The target was a uracil-DNA glycosylase-like domain-containing protein from Enterococcus.

Target sequence: MKITVRDELATYIQENYSEECNELLEYLPAHQLNTQSIKAIMLNEIAAPTPEDDFYSDQELSYYMETTVQLFEEAGFPIKRVEELLNAGIYITNVVKTPSVSGKIQPADIDHYLPLLQRELSLFPDAKVWMLMGDVARKAVNRISKQETNKNALPATSTYKLRHQENYFKEIRLLPAYIMTGKNLKIEKSKRVMSAEEISKMLQIIKE

Starting minibinder: MDNSPGGRAKRIKESLDQIDFAMNLIEQAAIYIEIGDGESLDRARELLREAREHLREAIEELRRLL

Here is the predicted structure of the unmutated complex.
């Protein structure tokens, strides 16, 4: 079914997040998507400080997409734009839907946006894998899992160890990864290498 | 934990890989130290703390396998 995520979520946002509605809508993609073509979801921790810096910016190459493009090239699947990611069946989004005023992500921020995230994730019933980029994404998925199954999906351990385990939420494979956005990734070579390895694994899973 | 010969070898390999990862974190921390501003020094401290925890964990696992 073809949808526009911004349009599909707009009524829910207007009803449940009315004070933030305009800001939330600016971060959501206006691309037309076939929901059944999305086979992987990548969960980043938090929206960029401005929509222009986020994944679905109208800019040729947004700040968040700079590192994403580099990592996909290193994984052996070069892309230049977020549209190529979507065409490959990969949807990317943030757990915390607006930037933090304090600069820190609080547990309450996860809880505040969790209902919207759950509705967004439900748009893609054929997703086989969720890539969890950082601890905030892991916490969000565990909260979803606790609500739906009374169990956490992921044990409390480091990304380094967790990536060597096969973890699932229902039938969805969970791939913990390091954060892929931000200037420190260009310097933190070993985390960049592991992120590219997880992207390669995600790509293998969705190809079958 | 799997203590069969194949399982033991796998655990050894995973611990050695964890040590290699920690060594890479130390190298990255050195880069942040060379930059030397307050934000970079904070990042270096975080990387060194992370590396130390990985080293401790890997060494403890290797000792269990002796």

All structures and effects on binding described here were computational predictions, not measurements.

The first design carried Glu14Tyr + Glu50Ala, and its predicted grip on the target loosened. In the starting binder, Glu14 on helix 1 only grazed target Tyr160, while Glu50 on helix 2 formed a salt bridge with target Lys191. The variant could not be placed reliably. Losing the charge pair was a plausible cause, though the two substitutions were not separated. The starting binder remained the reference, meaning the best design so far, on which the next was built.

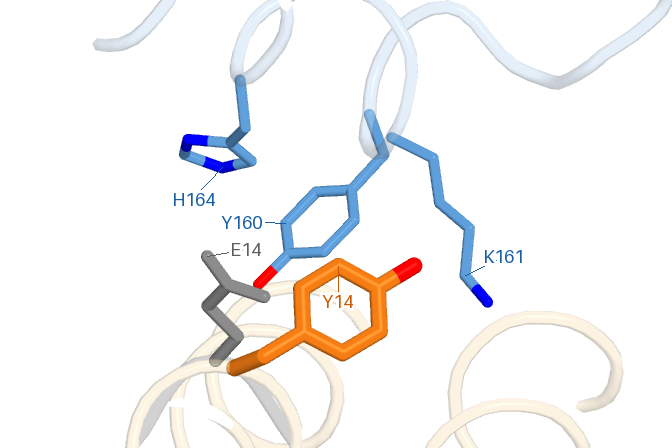
Glu14Tyr beside target Tyr160, Lys161 and His164, with the old side chain gray, the new one orange and target residues blue. These views use one predicted model apiece and draw its polar contacts as dashes; some don't hold up in repeat predictions, and the text doesn't count them.

For the binder carrying Asp17Val + Gln28Lys, modelled association was disfavored relative to the reference. Asp17 had made a backbone hydrogen bond to target Tyr160, and Gln28 had rested against target Glu188 and Lys189, bonding to the latter's backbone. No dependable binding mode emerged, and the pair was dropped. A lysine so near target Lys189 may have been repelled, or valine may have suited the helix poorly.

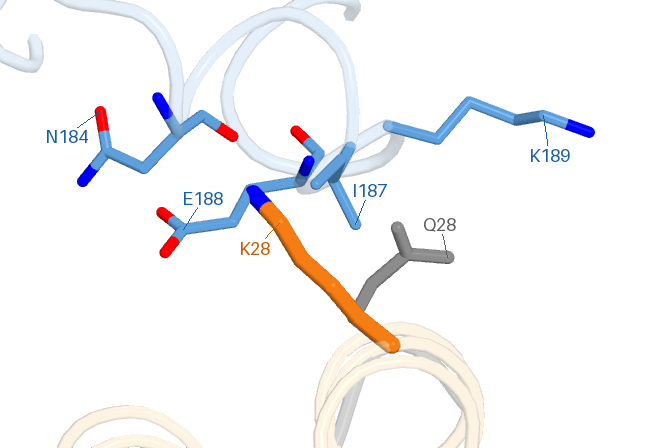
Gln28Lys with target Asn184, Ile187, Glu188 and Lys189.

With Gln18Trp + Phe21Val, the computed binding outlook was negative. Gln18 had lain against target Tyr160 and made a backbone hydrogen bond to it, while Phe21 had nestled among target Tyr160, Tyr178, Ser190 and Met194. The new arrangement was uncertain, and the reference stood. Valine was perhaps too small for that largely hydrophobic patch, although the bulky tryptophan could also have interfered.

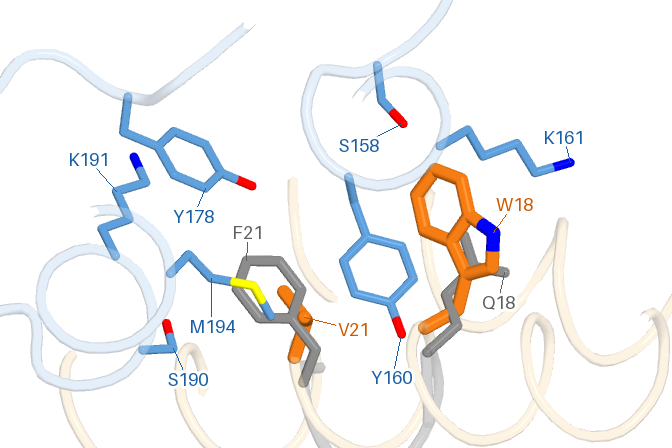
Gln18Trp + Phe21Val among target residues including Tyr160, Tyr178 and Met194.

The Phe21Asn variant was predicted to bind less tightly than the reference. It too lacked a trustworthy placement and was set aside, but it isolated binder position 21. A small polar amide probably could not replace an aromatic ring against the target's two tyrosines and methionine.

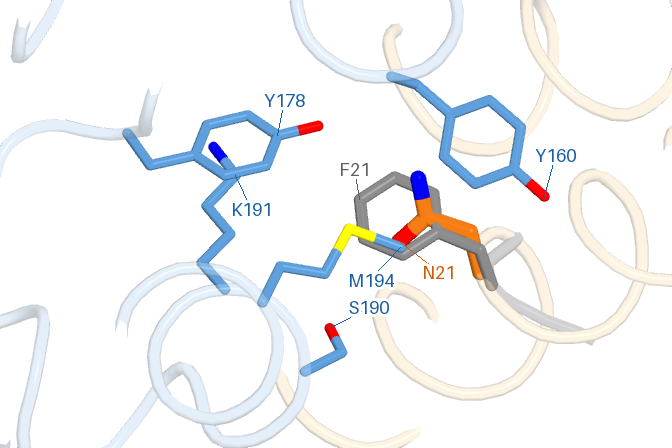
Phe21Asn with target Tyr160, Tyr178, Ser190, Lys191 and Met194.

Checked in silico, Leu47Phe + Glu57Asp looked like a downgrade. On helix 2, Leu47 had leaned on target Glu188, and Glu57 had formed a salt bridge with target Lys161. Aspartate keeps the charge but shortens the reach, and phenylalanine needs more room than leucine. Either might have mattered, but no clear pose was available to tell, and neither was kept.

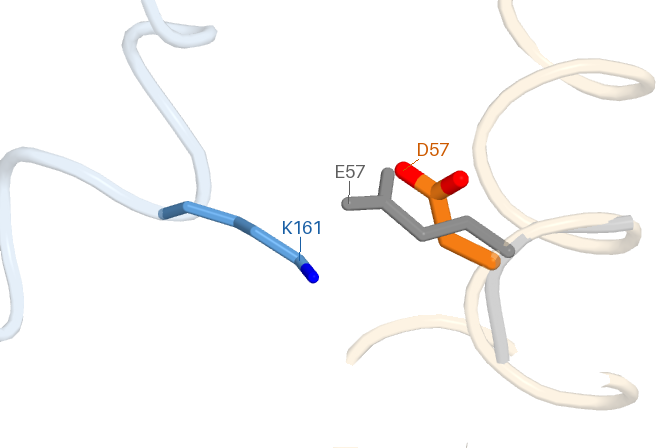
Glu57Asp beside target Lys161.

The modelled grip of the Arg43Thr variant weakened. Arg43, on helix 2, had only brushed target Asn184 and Glu188, and the variant's position was unresolved, so the contacts did not explain the result. Arginine was retained.

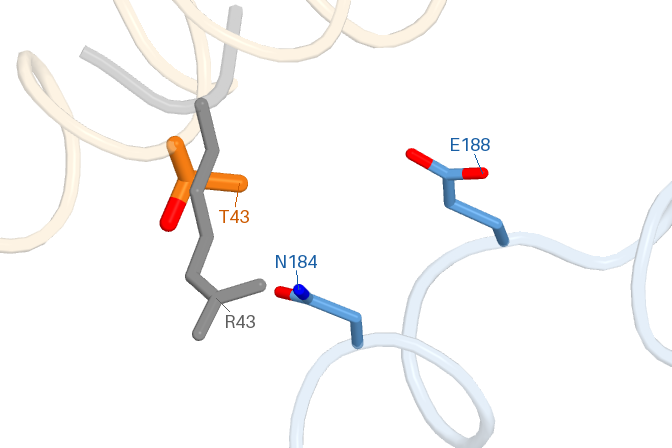
Arg43Thr near target Asn184 and Glu188.

For Asp17Met + Glu50Tyr, predicted association was less favorable than for the reference. No convincing complex was found, and both were discarded. Methionine could in principle preserve Asp17's backbone bond to target Tyr160, but tyrosine could not reproduce Glu50's salt bridge to target Lys191, again making that loss a suspect.

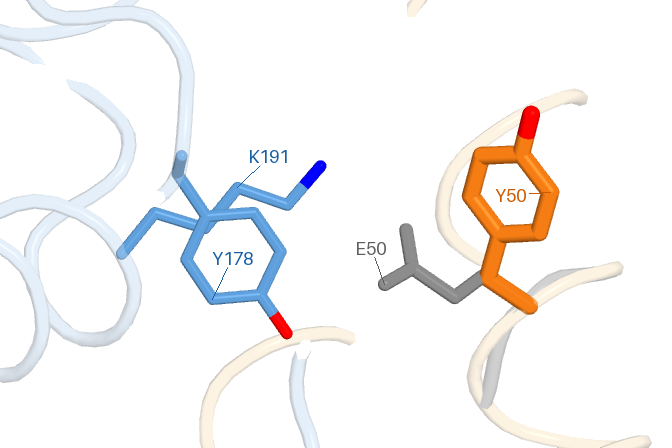
Glu50Tyr with target Tyr178 and Lys191.

The computed outlook for His54Glu was positive. On helix 2, histidine had sat against target Tyr160, whereas glutamate hydrogen-bonded to target Ser158. A carboxylate is a good acceptor for a serine hydroxyl, and this apparently outweighed the loss of binder Tyr32's packing against target Asn184 and its bond to that residue's backbone. This design became the reference.

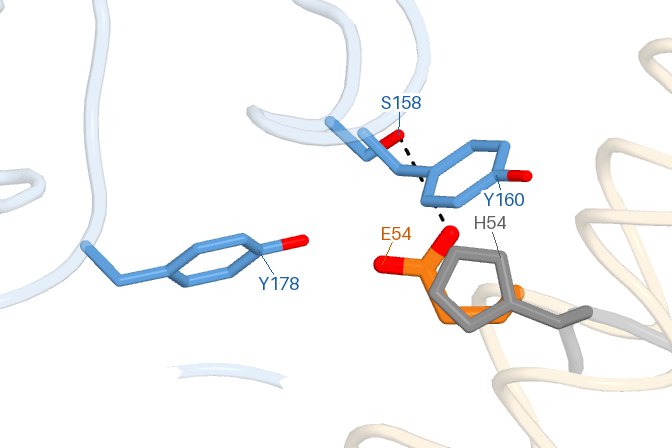
His54Glu with target Ser158, Tyr160 and Tyr178.

The Ile31Leu variant was expected to bind about as tightly as the reference. Both side chains reached from helix 1 to target Ile187, suggesting that this hydrophobic contact tolerated a change in branching. Leucine was not carried forward.

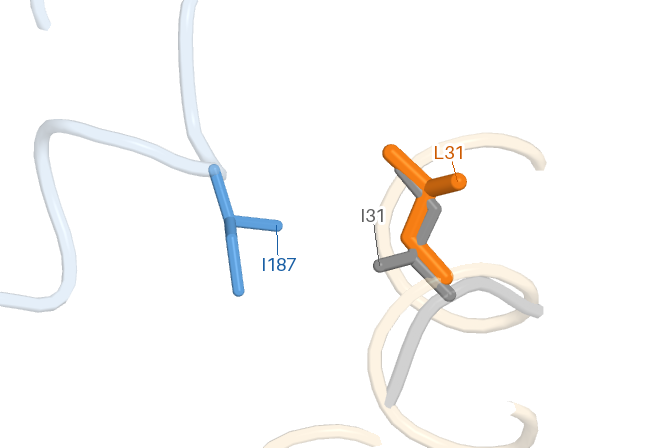
Ile31Leu beside target Ile187.

In silico, Leu47Tyr + Glu57His looked like a large downgrade. Tyr47 kept leucine's contact with target Glu188, bonded to its backbone and reached target Lys191. His57 still touched target Ser158 and lay against Thr157, but lacked glutamate's hydrogen bonds to both and its contact with target Lys161. The binder also shifted, bringing its Asn24 and Leu25 onto target Glu188 while losing contacts that included Gln28's bond to target Ser190 and Ile31's packing on target Ile187. The gains apparently could not offset these losses, and the reference was unchanged.

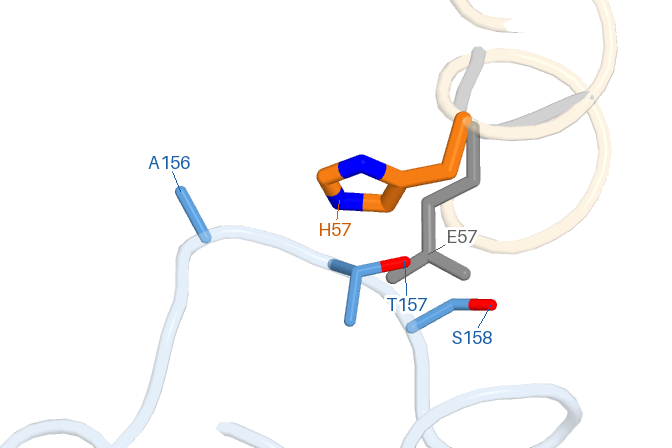
Glu57His with target Ala156, Thr157 and Ser158.

With Ile31Val + Glu50Ile, the predicted grip loosened sharply. The variant had no reliable pose and was rejected. Valine offered less surface than isoleucine to target Ile187, and Ile50 could not form a salt bridge with target Lys191. As with alanine and tyrosine, removing the charge at binder position 50 accompanied a setback, though always alongside another substitution.

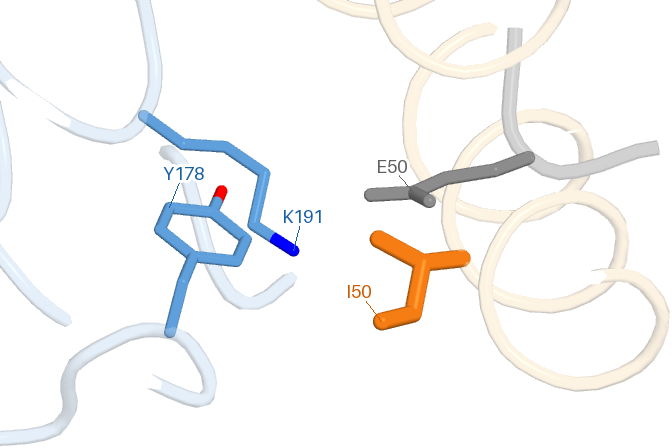
Glu50Ile near target Tyr178 and Lys191.

For the binder carrying Ile31Gln + Glu54Leu, modelled association was strongly disfavored. Gln31 maintained contact with target Ile187, but Leu54 merely skimmed target Ser158 and Tyr160. Glutamate's hydrogen bond to that serine disappeared, as did binder Glu57's bond to its backbone. This made position 54 the likelier cause, without clearing Gln31. Neither substitution was kept.

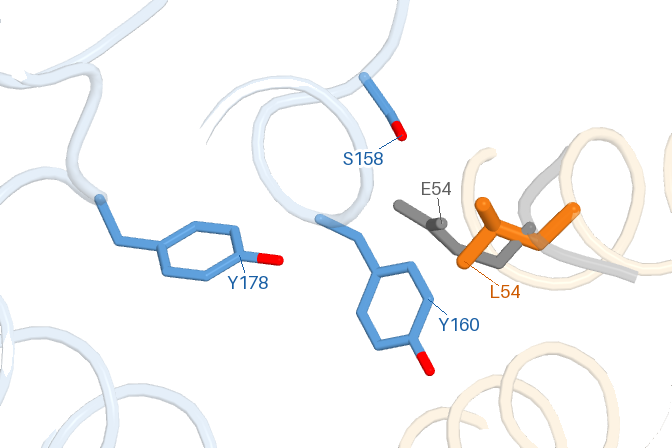
Glu54Leu with target Ser158, Tyr160 and Tyr178.

For Phe21Tyr + Ile31Lys, the predicted binding outlook was favorable. Tyr21 preserved the ring's contacts with target Tyr160, Tyr178, Ser190 and Met194, gave up one with Lys191, and added a hydrogen bond to Tyr178. Lys31 still lay against target Ile187, although its charge came close to that of target Lys189. Elsewhere, binder Gln18 lost its backbone bond to target Tyr160, and binder Tyr32 traded a hydrogen bond to target Asn184 for packing. The added hydroxyl offered a plausible explanation, but was not tested alone. Both substitutions entered the reference.

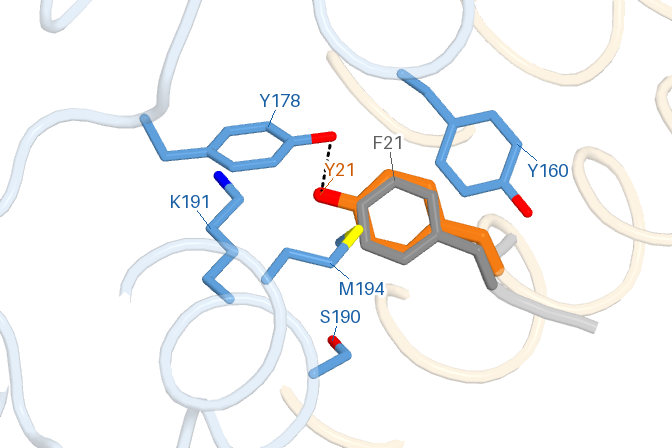
Phe21Tyr among target Tyr160, Tyr178, Ser190, Lys191 and Met194.

The Asn24Asp + Gln28Asp variant was computed to bind more tightly than the reference. On helix 1, Asn24 had scarcely reached target Ser190, whereas Asp24 settled against it and formed a hydrogen bond. Asp28 stayed against target Glu188 but gave up glutamine's contacts with target Ile187 and Ser190. Binder Tyr21 now touched target Lys191, while binder Tyr32 bonded to target Asn184 and binder Arg43 packed against it. The added negative charge may also have suited this lysine-rich stretch of the target. The pair was carried forward together.

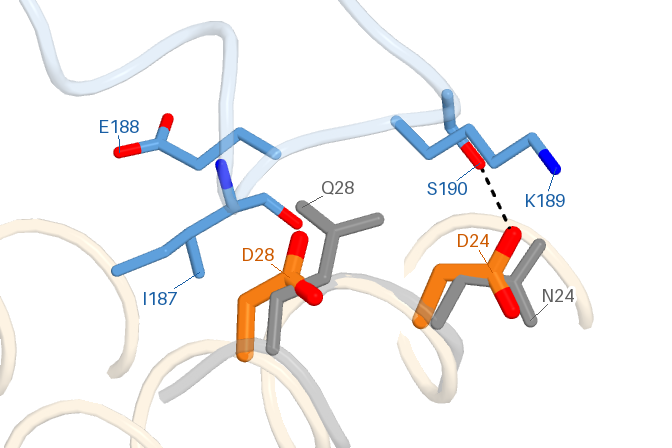
Asn24Asp + Gln28Asp with target Ile187, Glu188, Lys189 and Ser190.

Assessed computationally, Leu25Val + Tyr32Met looked like a major downgrade. Binder position 25 made only glancing contact with target Lys191 either way. Met32 rested against target Asn184, Ile187 and Glu188, but lacked tyrosine's hydrogen bonds to Asn184 and Glu188. Binder Arg43 and Glu57 also lost contacts, although Tyr21 gained a bond to target Lys191. The missing hydroxyl was a likely contributor, and valine may also have destabilized helix 1. Both were dropped.

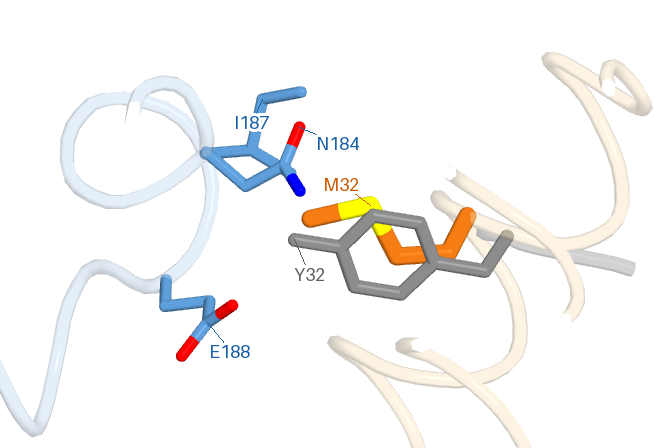
Tyr32Met with target Asn184, Ile187 and Glu188.

The best design overall combined Phe21Tyr + Asn24Asp + Gln28Asp + Ile31Lys + His54Glu. It was predicted to bind far better than the starting binder, with a confidently modelled interface.

Final sequence: MDNSPGGRAKRIKESLDQIDYAMDLIEDAAKYIEIGDGESLDRARELLREAREELREAIEELRRLL

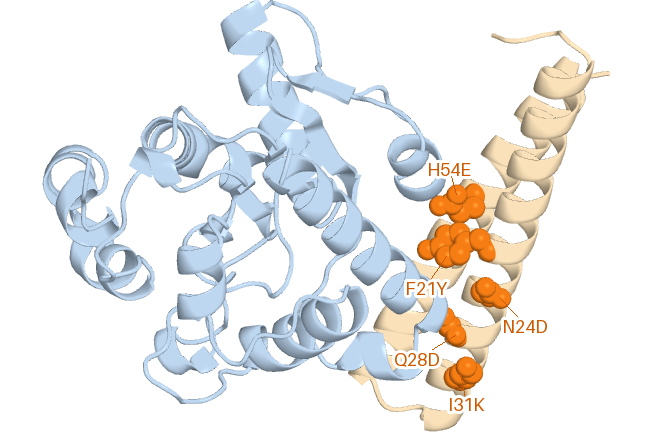
The final complex, with the target pale blue, the binder pale orange and side chains that differ from the start as orange spheres.

Against this target, the predictions favored helix 1 side chains that combined packing with hydrogen bonding: tyrosine at 21 for the patch around target Tyr160, Tyr178 and Met194, and tyrosine at 32 for target Asn184 and Glu188. Aspartates at binder positions 24 and 28 were favored as a pair, facing target Ser190 and Glu188. Binder position 31 accommodated isoleucine, leucine or, alongside Tyr21, lysine against target Ile187.

On helix 2, the predictions favored keeping Arg43 and Leu47, with glutamates at 50 for target Lys191, at 54 for target Ser158, and at 57 for target Thr157, Ser158 and Lys161. They argued most directly against asparagine at binder position 21 and threonine at 43. With less certainty, because those substitutions came in pairs, they also discouraged removing the hydroxyl at 32, shortening Glu57, or replacing any of the three glutamates with an uncharged side chain.